# Nanobody variants against a Leptospira PIN-family toxin

A phenylalanine on one of the target's helices marked the binding site, a hydrophobic patch bordered by charged and polar side chains. The target was the PIN-family toxin component of a Leptospira toxin-antitoxin system, and the binder was a nanobody (VHH).

Target sequence: MLKALLDTNIYISAILFKGKPRLVFQDLIDEVFTGYISKEILDEIESTLSKPKFKLDNNFIQIVLSEIRDITTFVKNKPIQDYLELRDRDDYHILESAFAAEVDYLITGDKDLLTLQKIKNFSIVTPDEYLSLKKRREI

Starting nanobody: EVQLVESGGGLVQPGGSLTLSCAASGFTFSRYGMAWYRQAPGKKRELVAFISKKGKTSYMDSVKGRFTISRDNAKNSVYLQMNSLRAEDTAVYYCAAQKFAFVNPSWGQGTLVTVSS

Computed backbone of the complex, before any changes:
Amino acid sequence: MLKALLDTNIYISAILFKGKPRLVFQDLIDEVFTGYISKEILDEIESTLSKPKFKLDNNFIQIVLSEIRDITTFVKNKPIQDYLELRDRDDYHILESAFAAEVDYLITGDKDLLTLQKIKNFSIVTPDEYLSLKKRREI
Amino acid sequence: EVQLVESGGGLVQPGGSLTLSCAASGFTFSRYGMAWYRQAPGKKRELVAFISKKGKTSYMDSVKGRFTISRDNAKNSVYLQMNSLRAEDTAVYYCAAQKFAFVNPSWGQGTLVTVSS
């Protein structure tokens, strides 16, 4: 079974907008792959959806978080060694989650993460790259 | 194909009650979250109540304590008990089904609720 981790912005984009992230998210909903999530990603989703610009009430946000927990598998982050060149340490927890979960793919639109392409045990891909791999039946 | 058929709308006086029903077919009902939305003239469609596949409920603030969503998986049906109705509750009410809350809902055709003296 394919194992993947979606970064925070994939969830935000999928929940709020139509587009490639929502197509990936539908595969998560449909159990096409096993999706992993950490407390840090859940906290970021809550924090981001709570921003006044989105005008979302708390009931909406809490239902979304509960539903995300229902379709994902929790992973507790663990520290990773200093083999990674990452300019923005705020994204470091994403890599820690993907490593701890032993995923096959990290799905993200973050260009800093994408420049790494592959980290030992997993590949880093965009939603569009994931969908292309799926279409070609490589995953 | 998801099919949702609402019923139970009508004219009611302020302070009155109505029960809306939604009969569902074409999907595995127990695997879906169900919701009621409403749309008043000139307004956006808004969530009224949600019930998860596990029975967890959520309500918009203005209907808390007055409206109750429930589901009957044996009858493939979802209900909205509306009590203490107000003129502001006047709207077309839509049943919705989604595998993940608020993402890609399937809609019924709607049932009109009018609260007027």

All structures were modelled and all binding outcomes predicted from them, with nothing measured. Numbering is sequential along each chain, not by an antibody scheme. Each candidate carried replacements in the nanobody and was compared with the parent sequence, the best design up to that point.

## 1. F102G

F102G removed a CDR3 ring that lay against the target's F60, I63 and V64. With it applied, predicted binding was maintained, and the parent sequence was kept. Glycine only grazed F60, while binder F100 gained contact with target V64. The ring apparently contributed little net benefit in this setting.

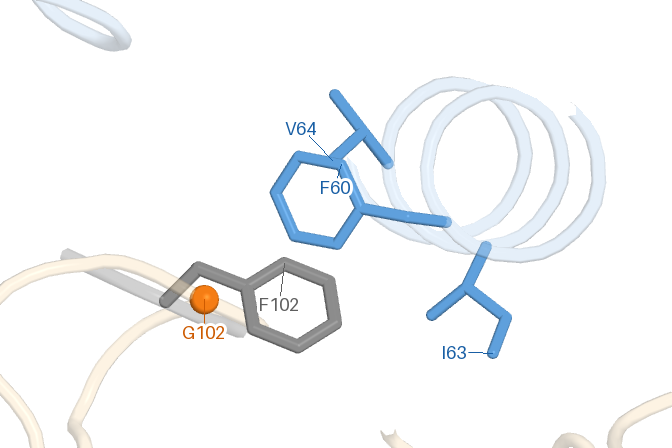
F102G beside target F60, I63 and V64, with the old side chain in gray, the new residue in orange and target residues in blue. In every panel, a dashed line is a polar contact in that particular model; the discussion ignores those that don't recur across predictions.

## 2. F100N

F100N put a small amide in place of a CDR3 ring surrounded by the target's F25, I29, E67, I68 and I71. The short version: likely much worse binding. The candidate could not be placed reliably on the target, so its contacts were unknown. Asparagine was presumably too small and polar for this largely hydrophobic pocket.

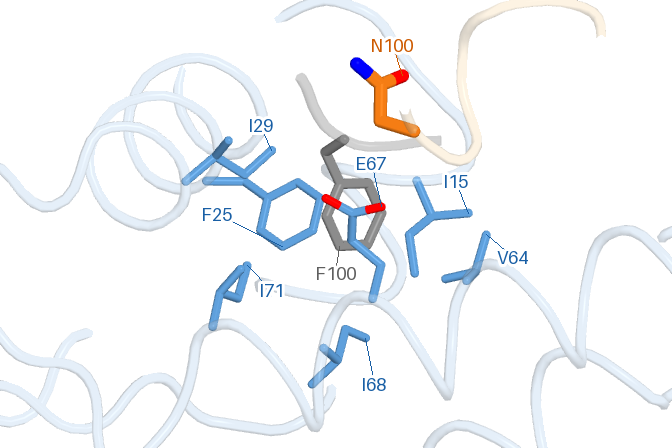
F100N among target residues including F25, I29, I68 and I71.

## 3. K56D

The binder was changed by K56D, reversing the charge of a CDR2 residue that only brushed target S66. What followed was a predicted enhancement of binding, and this became the parent sequence. D56 rested against target I63, binder S58 reached target N59 and F60, and framework K64 formed a salt bridge with target D57. The gain may have come from better seating of this whole region, since the aspartate made no salt bridge itself.

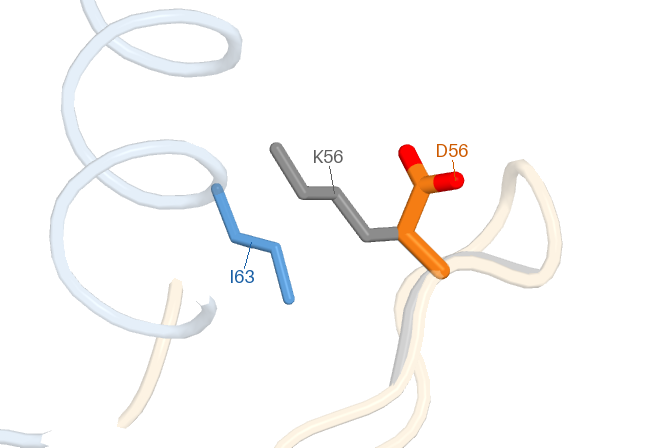
K56D beside target I63, with the earlier binder laid onto the candidate's pose.

## 4. F100M

F100M substituted a flexible hydrophobic chain for the ring touching target F25, I29, V64, E67, I68 and I71. In this mutant, computed binding was greatly diminished. Methionine reached the same residues except V64, but binder K99 lost its salt bridge to target D30, and binder V103 and N104 lost contact with target R22. Hydrophobicity alone seemed insufficient, and the rigid ring may also have held the loop in place.

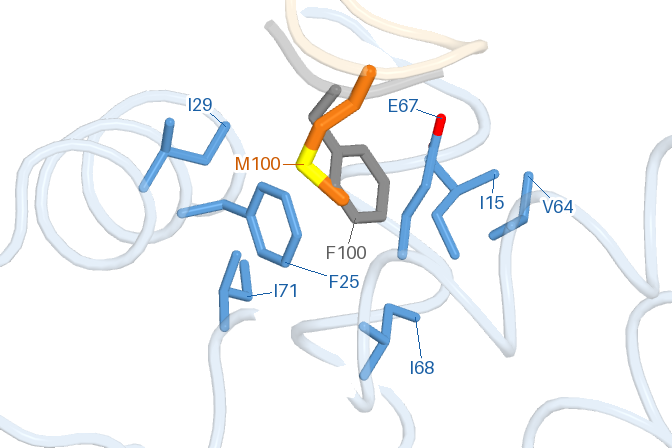
F100M among target residues including F25, I29, V64 and I71.

## 5. N104R

N104R replaced a CDR3 asparagine that touched target R22 and hydrogen-bonded to Q26. Upon this replacement, the complex was predicted to form far less readily. Arginine found no stable partner. The missing hydrogen bond and a long, positive side chain near R22 were both plausible costs.

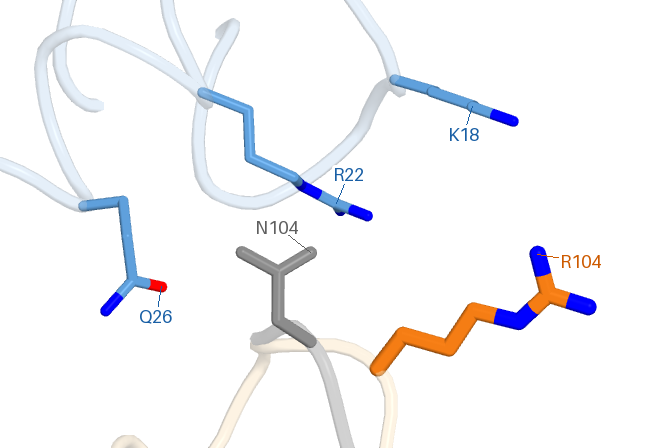
N104R with target K18, R22 and Q26.

## 6. F102Y

F102Y added a hydroxyl to a ring that, in the parent sequence, lay against target F60. With it applied, predicted binding was enhanced, and the replacement was carried forward. Tyrosine touched the same residue and showed no new hydrogen bond to the target, so the contacts did not explain the gain.

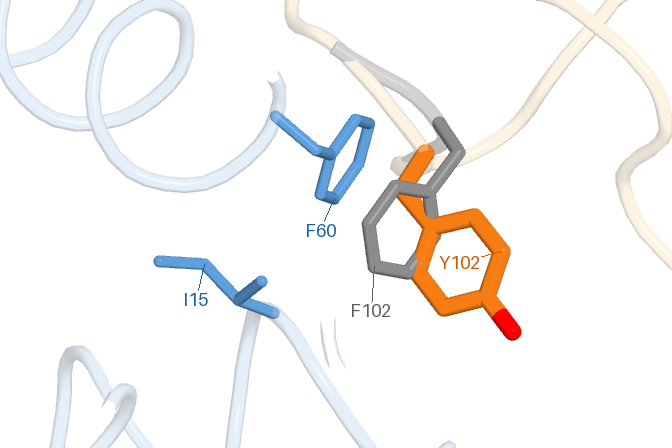
F102Y beside target I15 and F60.

## 7. V103K

V103K introduced a charge where a CDR3 valine nestled against target R22, F25 and I29. In short, binding was expected to be far worse. Lysine merely skimmed target Q26, and the nanobody shifted. New contacts appeared, including a salt bridge from binder R31 to target E31, but binder K54 lost its bonds to target S66 and D70. A hydrophobic spot beside an arginine was probably a poor home for a positive charge.

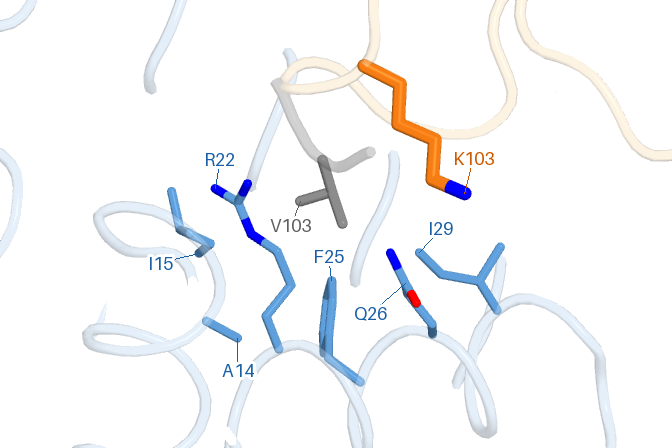
V103K among target residues including R22, F25, Q26 and I29.

## 8. A101D

The binder was changed by A101D, at a CDR3 alanine that touched target F60 and hydrogen-bonded through its backbone to E67. What followed was a severe impairment of predicted binding. Modelling gave no dependable arrangement of the complex. A carboxylate would probably have been both partly buried near F60 and repelled by E67.

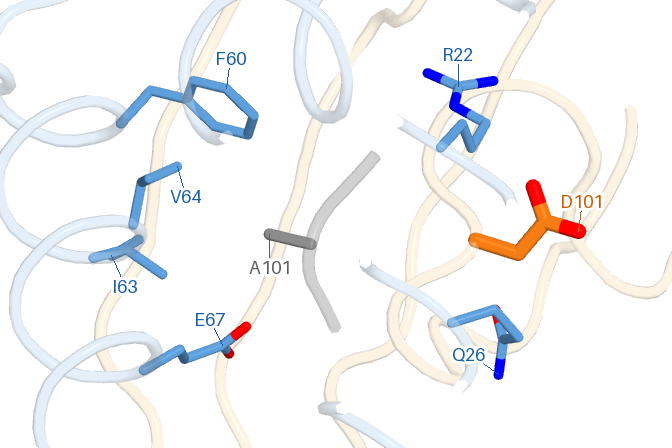
A101D laid onto the parent's pose, near target F60, I63, V64 and E67.

## 9. T57S/V103Y

T57S/V103Y altered a CDR2 threonine in faint contact with target N59 and I63, along with the valine against target R22, F25 and I29. The mutant's computed binding was sharply diminished. Serine made no lasting contact, while tyrosine kept the valine's partners and added hydrogen bonds to R22. Elsewhere, binder L47 lost target F60, and binder S58 lost target D57 and N59. The bulky ring may have levered that side away, although the effects of the two replacements could not be separated.

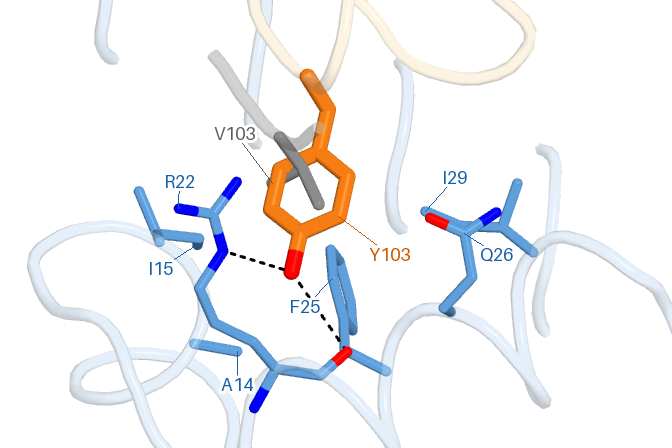
V103Y among target residues including R22, F25 and I29.

## 10. S52K/N104F

S52K/N104F replaced a CDR2 serine lightly touching target I63 and E67, and the asparagine engaging target R22 and Q26. Upon these changes, the complex was expected to form much less readily. In a shifted pose, K52 took over the bonds to target S66 and D70 that binder K54 had made. F104 touched R22 but lacked the hydrogen bond to Q26. Either replacement could have been responsible, as one merely traded contacts with a neighbour and the other gave up a polar bond.

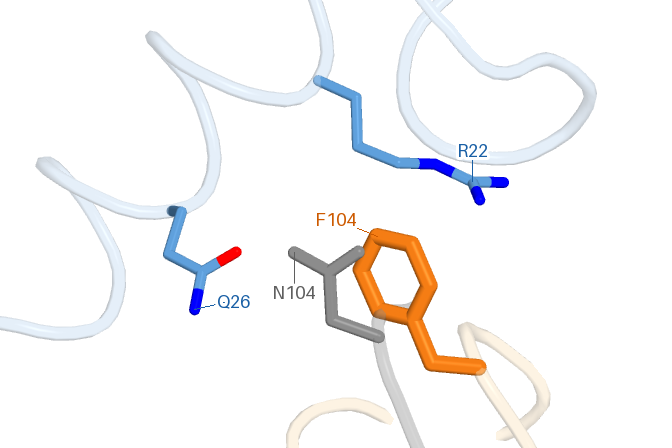
N104F beside target R22 and Q26.

## 11. F100H

F100H placed an imidazole where the phenyl ring contacted target I15, F25, I29, V64, E67, I68 and I71. With it applied, predicted binding was greatly reduced. No trustworthy pose emerged. Aromatic character was apparently not enough when the ring was smaller and more polar.

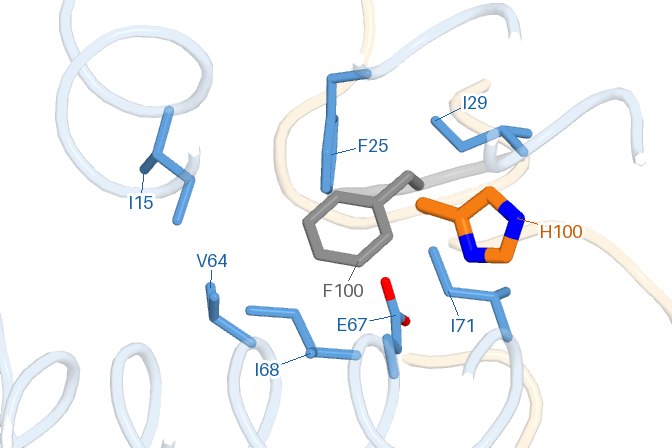
F100H among target residues including I15, F25, I68 and I71.

## 12. K54E

K54E reversed the charge of the CDR2 lysine that hydrogen-bonded to target S66 and formed a salt bridge with D70. The short version: likely worse binding. Glutamate sat close to the negative D70, presumably repelling it. Binder K53 picked up a salt bridge to D70, which may have cushioned the loss.

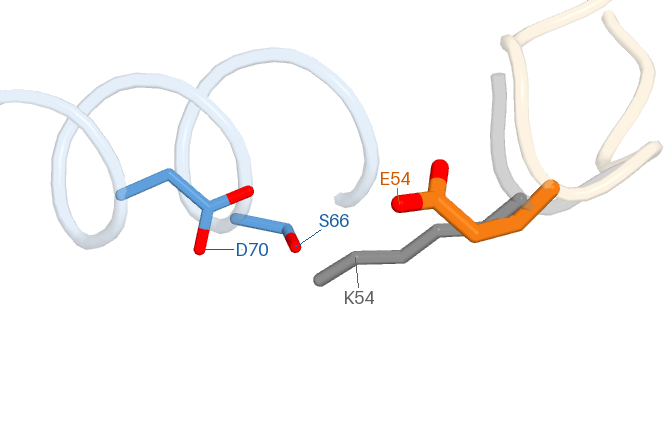
K54E beside target S66 and D70.

## 13. K99R/A101P

The binder was changed by K99R/A101P in CDR3. The lysine had touched target I29 and paired with D30, while the alanine had touched target F60 and made a backbone hydrogen bond to E67. What followed was enhanced predicted binding, and both replacements entered the parent sequence.

Arginine kept the lysine's contacts and added a hydrogen bond to the I29 backbone. Proline gave up the backbone bond but fitted against target F60, V64 and E67. Binder K53 also paired with E67, and binder Y102 reached target L16. Arginine's extra hydrogen bonding or proline's stiffening of the loop could have helped, but neither was tested alone.

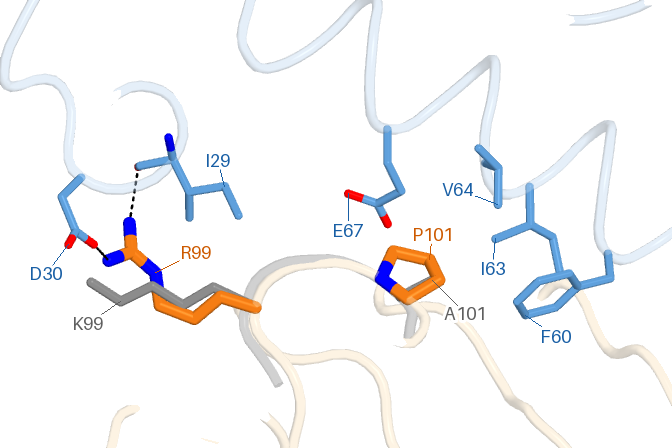
K99R/A101P with target residues including I29, D30, F60, V64 and E67.

## 14. N104H

N104H replaced the asparagine hydrogen-bonded to target Q26. For this mutant, computed binding was diminished. Histidine kept a hydrogen bond to Q26 and lay against both Q26 and R22, so the contacts offered no clear cause. The ring may simply have fitted less comfortably than the compact amide.

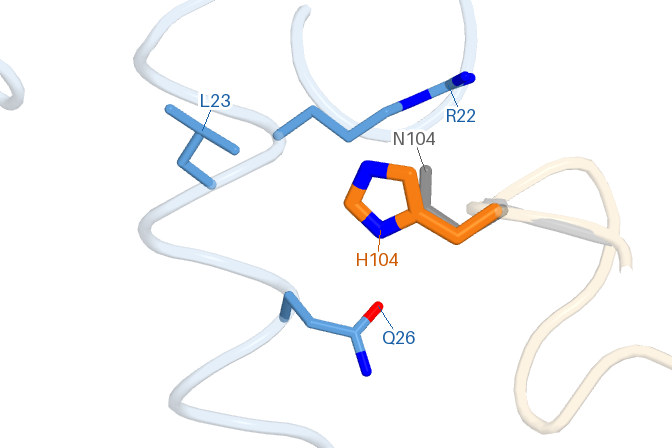
N104H beside target R22, L23 and Q26.

## 15. F50V

F50V shrank a CDR2 side chain resting on target F60 and I63. Upon this replacement, the complex was predicted to form about as readily, and the parent sequence stayed unchanged. Valine retained F60 but not I63, while binder S58 gained hydrogen bonds to target D57 and the F60 backbone. These may have offset the smaller hydrophobic surface.

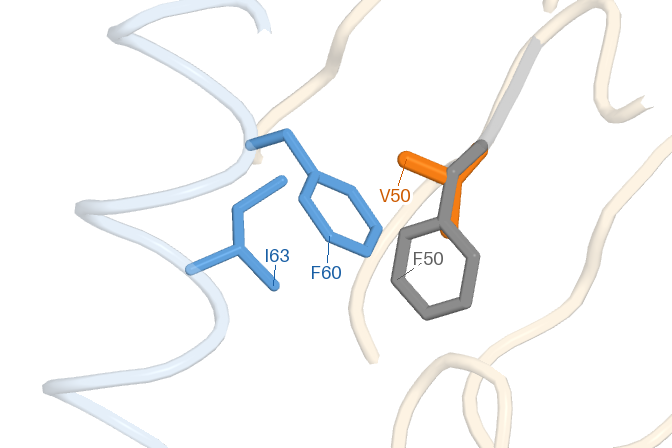
F50V beside target F60 and I63.

## 16. S58G/F100T

S58G/F100T removed a CDR2 side chain touching target N59 and F60, and replaced the ring in the target pocket lined by I15, F25, I29, V64, E67, I68 and I71. With both applied, predicted binding was strongly reduced. Glycine made only glancing contacts, threonine reached just V64 and E67, and binder K64 lost its salt bridge to target D57. An underfilled pocket would agree with the other replacements of F100, though S58G may have contributed.

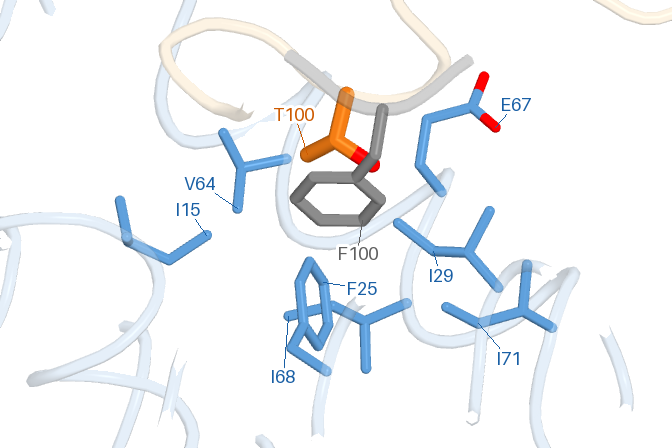
F100T among target residues including F25, I29, V64 and E67.

## The resulting design

The best design overall was candidate 13, which carried K56D/K99R/A101P/F102Y. It was predicted to bind far better than the starting nanobody, and its interface was modelled with confidence.

Final nanobody: EVQLVESGGGLVQPGGSLTLSCAASGFTFSRYGMAWYRQAPGKKRELVAFISKKGDTSYMDSVKGRFTISRDNAKNSVYLQMNSLRAEDTAVYYCAAQRFPYVNPSWGQGTLVTVSS

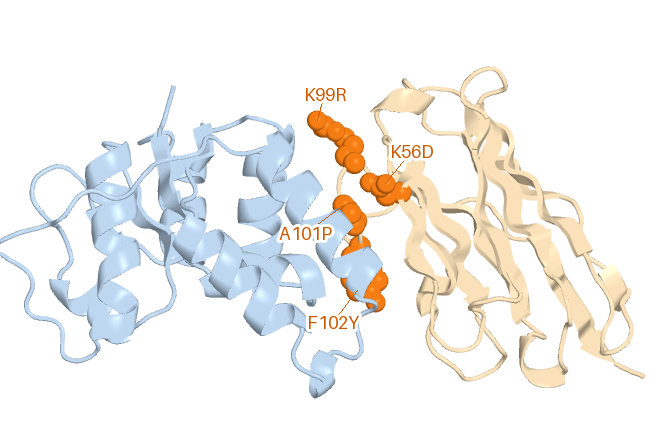
The whole final complex, with the target in pale blue, the binder in pale orange and side chains that differ from the start as orange spheres.

## What the target wanted from a binder

The predictions favored a CDR3 anchored by phenylalanine at 100, in the pocket around target F25, I29, I68 and I71. Around it, they preferred a compact hydrophobic valine at 103, a small amide at 104 facing target Q26, and tyrosine at 102 against target F60. Arginine at 99, bridging to target D30, and proline at 101 were favored as a pair.

Outside CDR3, the preferred interface matched binder K53, K54 and K64 with the target's acidic E67, D70 and D57, respectively. Aspartate was favored over lysine at binder position 56, while position 50 accepted either phenylalanine or valine.

The predictions argued against polar or flexible substitutes for binder F100, negative charge at 54 or 101, positive charge at 103, and larger side chains at 104. Added contacts did not by themselves signal better predicted binding, particularly when existing ones were lost elsewhere.